Substitutions in a minibinder against ribosomal protein uL23

The target was the bacterial large ribosomal subunit protein uL23.

Target sequence: MKKYVSDIIVKPLITEQIASMNRDNCYVFEVKPDSTKNEIRDAIQKFFKVKVKNVRTSTKPGKSVSSKGGRPTGRTKKQKKAFITLKEGKIELI

Starting binder sequence: SEELHNARTMAMMYRMMLDQIRRMIRRYKADGGVSAQKIRNAEMLRRLVRRKLREAERDVREAENQ

Modelled complex:
């Protein structure tokens, strides 16, 4: 079954390591909470054409949100982060 | 099409990255304790991401015209 990166990856996260340009081969993404490590690995490898060494995930509760009228309307979905270590290559993002 | 979807996804990722790096640079400049080298590195990354965003936006337009 085919999954697009958009079905797995919500957004890339810029870390201090990336911003300093002293670290490569380690990337952080916010991912859909229901994604598995294998789905994340496959999406990253296929879309960015890289070899992934390790995927680690961390899930945190959602945050409160306000509607356009300012009244709190509930909480965001859970936030899941994926910490990607590349074996070889670099993600062409940066 | 899949090509158009992938191109739009890439552009969206670069826009989100660019927004994050811009906020980080503003924070670094407001904080007197951040080294000039750290700010320069962040600005280099911003320029790289902006170039990648322009390339991705071109790819979207090309895919839309197919």
């Amino acid at each position: 079954m085919k999954k697009y990166v958009s079905d797995i990856i919500v957004k890339p996260l810029i870390t201090e390591q990336i911003a300093s340009m002293n670290r490569d081969n380690c990337y952080v993404f916010e991912v859909k909470p229901d994604s598995t490590k294998n789905e994340i690995r496959d999406a990253i490898q296929k879309f960015f054409k890289v070899k992934v060494k390790n995927v680690r995930t961390s899930t945190k509760p959602g945050k409160s949100v306000s509607s356009k009228g300012g009244r709190p309307t509930g909480r965001t979905k859970k936030q899941k982060k994926a910490f990607i270590t590349l074996k070889e290559g670099k993600i062409e993002l940066i | 099409s899949e090509e158009l979807h992938n191109a739009r996804t890439m552009a969206m990722m670069y826009r989100m990255m660019l927004d994050q790096i811009r906020r980080m640079i503003r924070r670094y400049k407001a904080d007197g304790g951040v080294s000039a080298q750290k700010i320069r590195n962040a600005e280099m990354l911003r320029r790289l991401v902006r170039r990648k965003l322009r390339e991705a936006e071109r790819d979207v337009r090309e895919a839309e015209n197919q």

All structures and binding changes here came from computational modelling of the interface, and none was measured.

1. L48F replaced a leucine in the binder's second helix that rested against target Ile94. Bearing this substitution, the binder was predicted to bind with about unchanged strength, so the starting design remained the incumbent. The phenylalanine also met Ile94, while binder Leu45 lost that contact and binder Met13 reached target Leu93, suggesting that packing was merely redistributed.

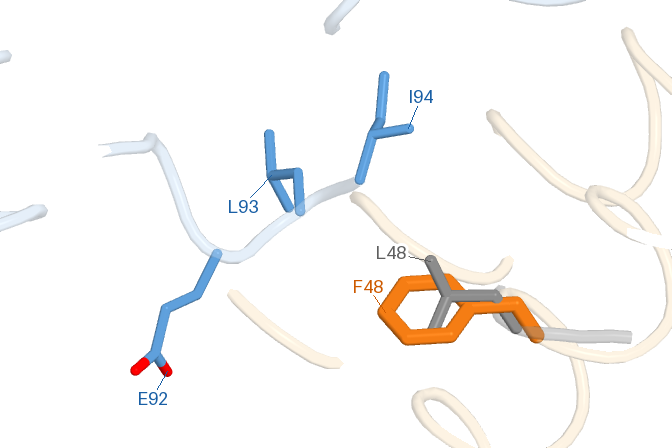
L48F is shown beside target Glu92, Leu93 and Ile94, with the old side chain gray, the new one orange and target residues blue. Here and below, any dashes link polar atoms that lie close in one sampled model; the discussion ignores those that don't recur across predictions.

2. M16S shortened a first-helix side chain that lay against target Lys11. It strengthened predicted binding and was carried forward. The serine still touched Lys11. A small polar group may suit that charged neighbor better, but the contacts did not explain the gain.

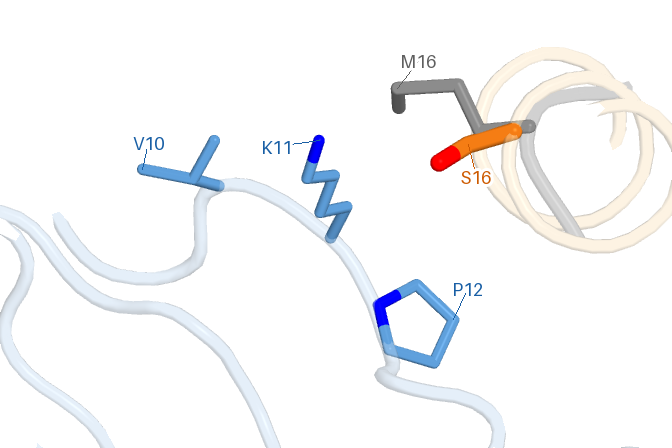
M16S is shown with target Val10, Lys11 and Pro12.

3. N41L+V49I altered the second helix, where binder Asn41 touched target Ser20 and Met21 and hydrogen-bonded to the Ser20 backbone, while binder Val49 had no consistent partner. As a result of the pair, predicted affinity was gained, and both were kept. Leu41 only grazed target Ala19, Ser20 and Met21, as Ile49 did target Ile14, but binder Leu45 now reached Met21. Better nonpolar packing nearby may have helped, though neither substitution could be credited alone.

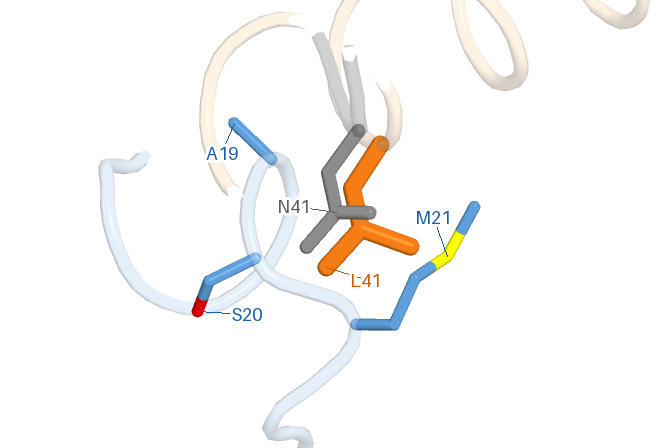
N41L is shown with target Ala19, Ser20 and Met21.

4. M10L+Q20E changed two first-helix residues. Binder Met10 touched target Phe47, while binder Gln20 lay against target Leu13 and Ile14 and hydrogen-bonded to the backbone of Pro12 and Ile14. Bearing both substitutions, the binder was predicted to bind far less strongly, and the incumbent stood. Leu10 still met Phe47, but Glu20 lost the Pro12 bond and the Leu13 contact, and binder Arg23 sat near the similarly charged target Lys11. Charged glutamate cannot donate a hydrogen bond as glutamine can, a plausible cause that this pair did not isolate.

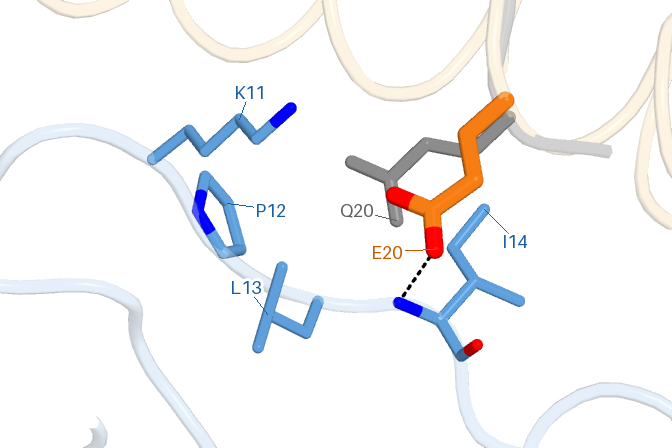
Q20E is shown with target Lys11, Pro12, Leu13 and Ile14.

5. M24Y placed an aromatic ring in the first helix, where methionine touched target Ala19. It greatly weakened predicted binding and was dropped. The tyrosine contacted target Ile14, Thr15, Glu16 and Ala19 and hydrogen-bonded to the backbone of Ile14 and Glu16. These contacts did not explain the loss, although accommodating a rigid ring may have been costly.

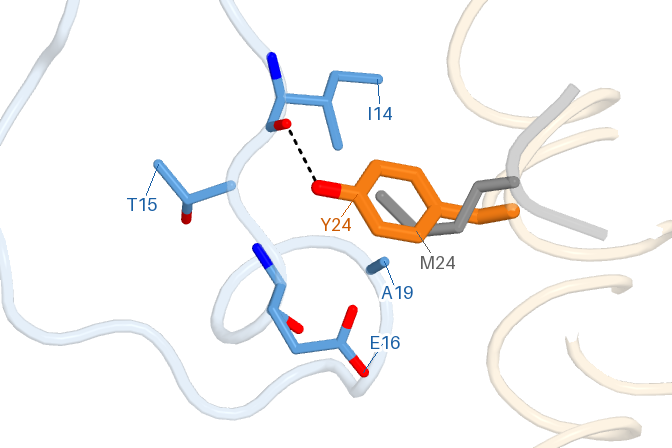
M24Y is shown with target Ile14, Thr15, Glu16 and Ala19.

6. M13Y replaced a first-helix methionine nestled against target Ile9, Pro12 and Phe48. Computed affinity was gained as a result, and this variant became the incumbent. The tyrosine lay along target Ile9, Val10, Lys11 and Pro12 and hydrogen-bonded to the Ile9 backbone. A broad ring with a polar tip probably suited this mix of side chains and accessible backbone, even though binder Thr9 lost touch with target Val5.

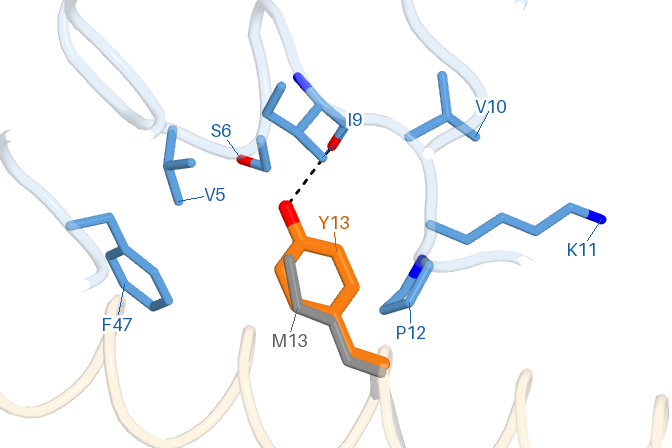
M13Y is shown with target residues including Ile9, Val10, Lys11 and Pro12.

7. Q20W exchanged the binder glutamine that bonded to the backbone of target Pro12 and Ile14. Bearing tryptophan there, the binder was expected to bind far less strongly, and the variant was set aside. It could not be placed reliably on the target, so its contacts were unknown. The bulky ring probably could not reproduce the amide's close fit to the backbone.

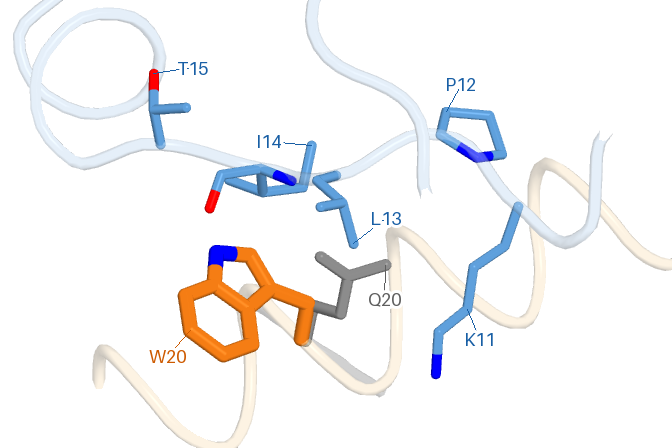
Q20W is laid onto the earlier design's pose, beside target Lys11 through Thr15.

8. M24K introduced a positive charge where binder Met24 now touched target Ile14, Glu16 and Ala19. It left predicted binding essentially unchanged and was not adopted. The lysine retained the Ile14 and Ala19 contacts and formed a salt bridge with Glu16, which also gained a hydrogen bond from binder Tyr28. The cost of drawing charged groups out of water may have offset their attraction.

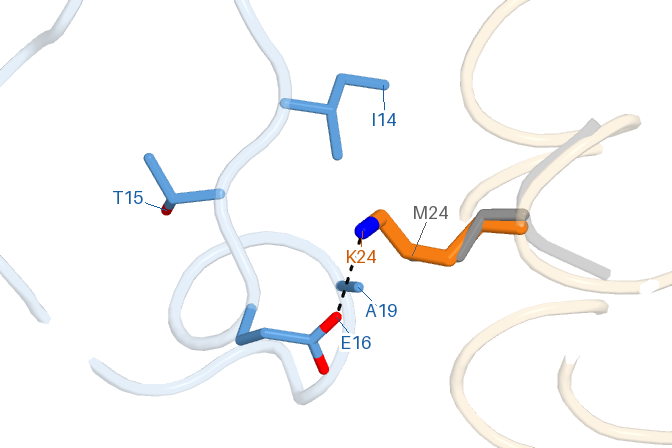
M24K is shown with target Ile14, Thr15, Glu16 and Ala19.

9. Y13W enlarged the binder ring that lay along target Ile9 through Pro12 and bonded to the Ile9 backbone. As a result, modelled affinity rose, and tryptophan was carried forward. It touched target Val5, Ile9, Lys11, Pro12, Phe47 and Phe48 and hydrogen-bonded to the Val10 backbone. Covering more hydrophobic surface while still bonding to backbone apparently outweighed losses elsewhere, including the bond from binder Tyr14 to the backbone of target Glu92.

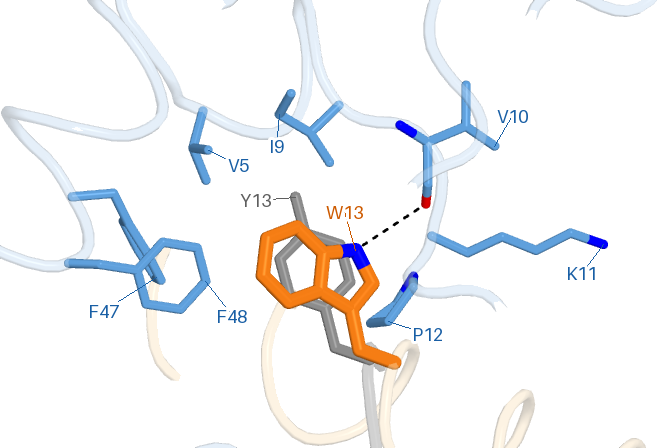
Y13W is shown with target Val5, Ile9 through Pro12, Phe47 and Phe48.

10. Q20L+K52W replaced both the binder glutamine bonded to target Pro12 and Ile14 and a second-helix lysine that only brushed target Leu93 and Ile94. Bearing the pair, the binder was predicted to bind much less strongly, and neither was kept. No dependable bound arrangement emerged. Leucine's side chain cannot form hydrogen bonds, which fitted the other results at position 20, but the tryptophan may also have contributed.

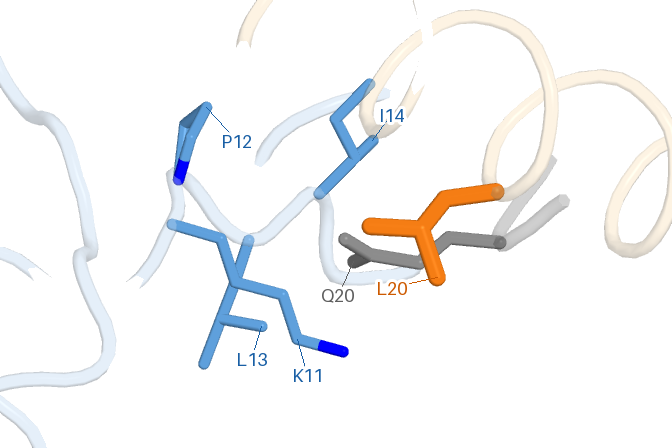
Q20L is shown with target Lys11, Pro12, Leu13 and Ile14.

11. M24R replaced the binder methionine lying against target Ile14, Glu16 and Ala19. It left computed binding about the same, and methionine stayed. The arginine formed a salt bridge with Glu16, bonded to the Ile14 backbone and touched Ala19. Taken with lysine and tyrosine, this suggested that the position accepted long, flexible chains, with little reward for charge.

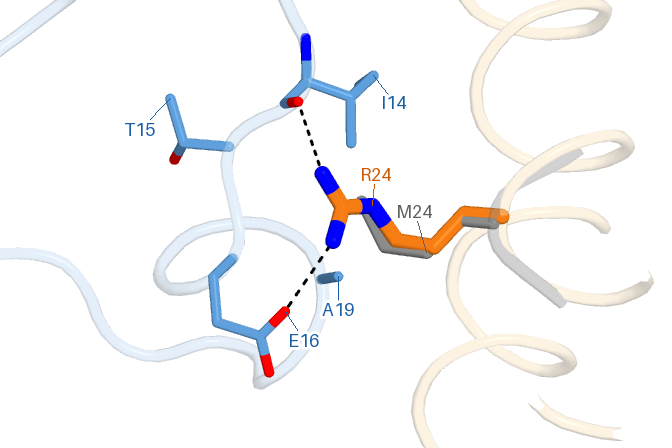
M24R is shown with target Ile14, Thr15, Glu16 and Ala19.

12. Y28Q removed a first-helix ring that leaned on target Glu16. Predicted affinity was neither appreciably gained nor lost, and the incumbent stood. The glutamine scarcely reached Glu16, implying that the ring's contact had contributed little.

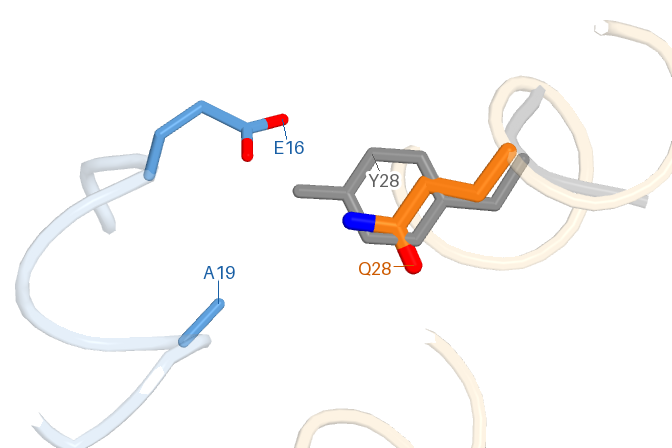
Y28Q is shown with target Glu16 and Ala19.

13. W13E put an acidic side chain in place of the binder tryptophan spanning target Val5, Ile9 through Pro12, Phe47 and Phe48. Bearing this substitution, the binder was predicted to bind far less strongly, so tryptophan remained. The variant's position on the target was uncertain. Glutamate presumably gave up the ring's packing and presented a charge to a largely nonpolar surface.

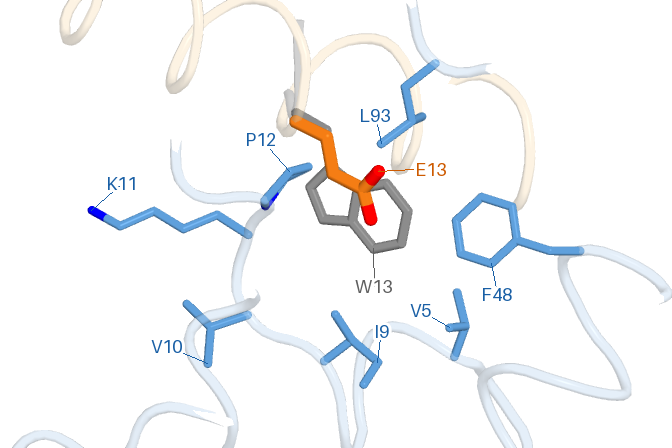
W13E is laid onto the earlier design's pose, beside target Val5, Ile9 through Pro12, Phe48 and Leu93.

14. K52R exchanged the binder lysine that skimmed target Leu93 and Ile94. It left modelled binding roughly unchanged and was not retained. The arginine rested on Ile94 and hydrogen-bonded to the backbone of target Glu92 and Leu93. Holding a flexible side chain against the end of the target chain may have cost about as much as these bonds returned.

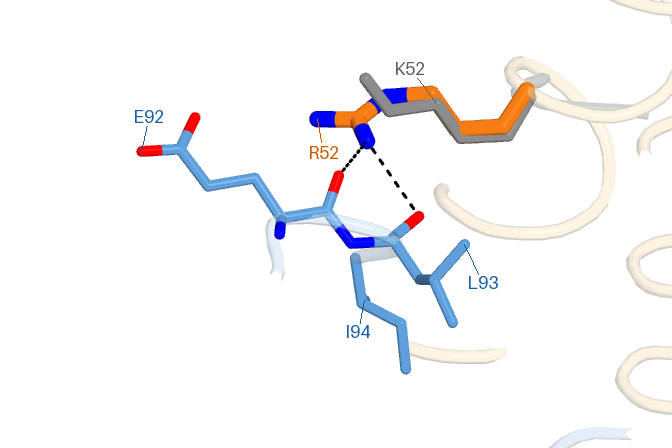
K52R is shown with target Glu92, Leu93 and Ile94.

15. M17W enlarged a first-helix residue seated among target Pro12, Ile14 and Ile94. As a result, much predicted affinity was lost, and methionine was kept. The tryptophan retained Pro12 and Ile94 and reached target Leu13, Ile18 and Leu93, but left Ile14, while binder Ser16 parted from target Lys11. The ring may have been too bulky for the helix to sit as before.

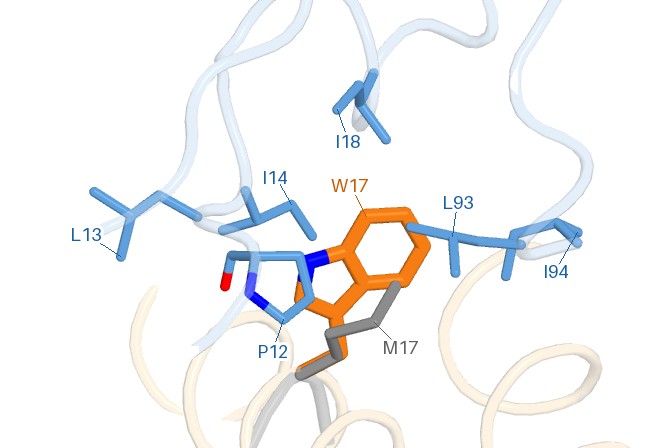
M17W is shown with target Pro12, Leu13, Ile14, Ile18, Leu93 and Ile94.

16. A42G removed a second-helix methyl group that hardly reached target Ala19. Bearing glycine, the binder was expected to bind about as strongly, and the incumbent stood. The Ala19 contact stayed marginal, so the methyl probably mattered little. Elsewhere, binder Ile49 met target Ile94 and binder Leu41 left target Ser20.

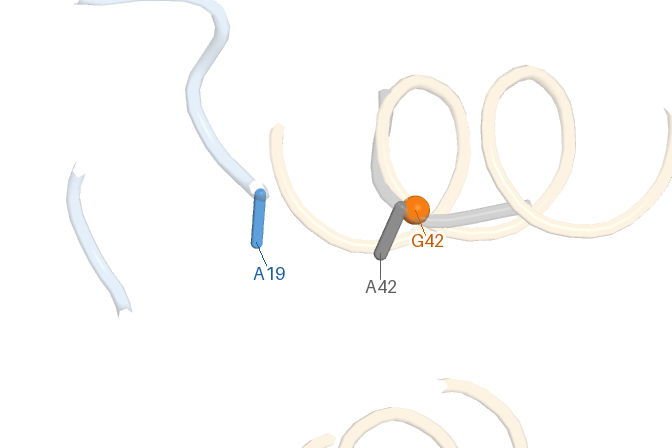
A42G is shown with target Ala19.

17. H5S+M17F changed binder His5, which touched target Tyr4 and hydrogen-bonded to target Ser6, and binder Met17, which met target Pro12, Ile14 and Ile94. This first-helix pair sharply weakened predicted binding and was dropped. Ser5 kept Tyr4 but lost the bond, while Phe17 added target Leu13 and Leu93. Binder Glu2 lost Tyr4, and binder Ser16 again lost target Lys11. The resemblance to M17W suggested crowding, although the missing histidine bond could also have mattered.

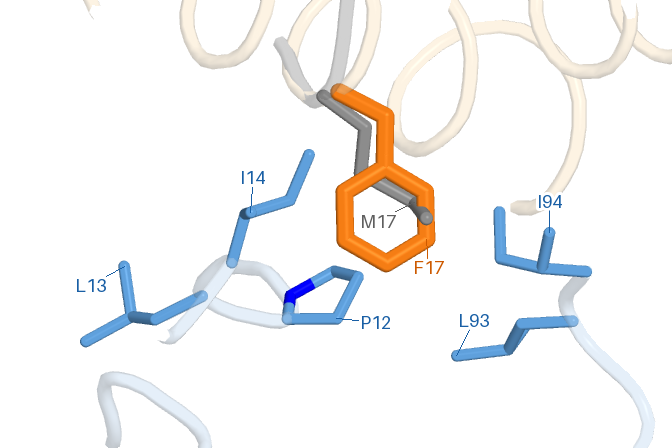
M17F is shown with target Pro12, Leu13, Ile14, Leu93 and Ile94.

18. K38R replaced a second-helix lysine that formed a salt bridge with target Glu16. Computed affinity was essentially neither gained nor lost, and lysine stayed. The arginine made only glancing contact with target Glu16 and Ser20, suggesting that the bridge was dispensable.

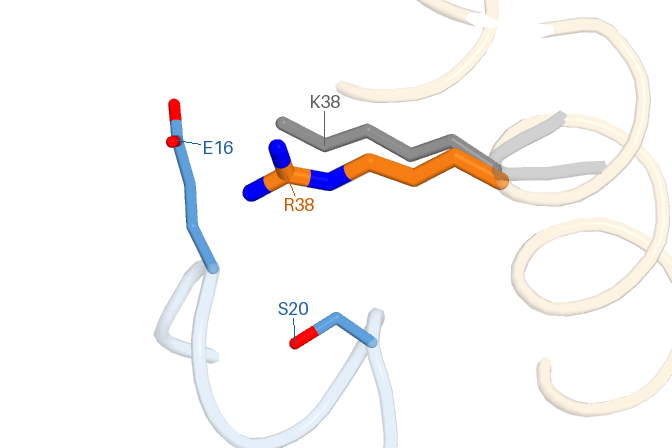
K38R is shown with target Glu16 and Ser20.

The best design overall was variant 9, which carried M13W+M16S+N41L+V49I relative to the start. It was predicted to bind far more strongly than the starting binder, with a confidently modelled interface.

Final binder sequence: SEELHNARTMAMWYRSMLDQIRRMIRRYKADGGVSAQKIRLAEMLRRLIRRKLREAERDVREAENQ

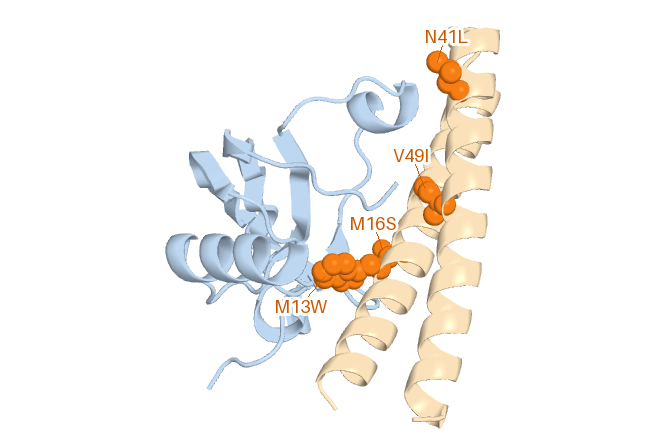
The final complex is shown with the target pale blue, the binder pale orange and the side chains that differ from the start as orange spheres.

The predictions favored an interface carried by binder positions 13, 17 and 20, along one face of the first helix. Position 13 did best with a large aromatic hydrogen-bond donor, tryptophan ahead of tyrosine, covering the hydrophobic patch around target Ile9, Pro12 and Phe48. Position 17 favored flexible methionine beside target Pro12, Ile14 and Ile94, and position 20 favored glutamine bonded to the target backbone. Serine at binder position 16 helped, as did Leu41 and Ile49 taken together.

The predictions disfavored glutamate at binder position 13, tryptophan at 17 or 20, and tyrosine at 24. Paired substitutions also cast doubt on phenylalanine at 17 and on glutamate or leucine at 20. Extra salt bridges to target Glu16 and extra hydrogen bonds to the end of the target chain brought no clear predicted gain.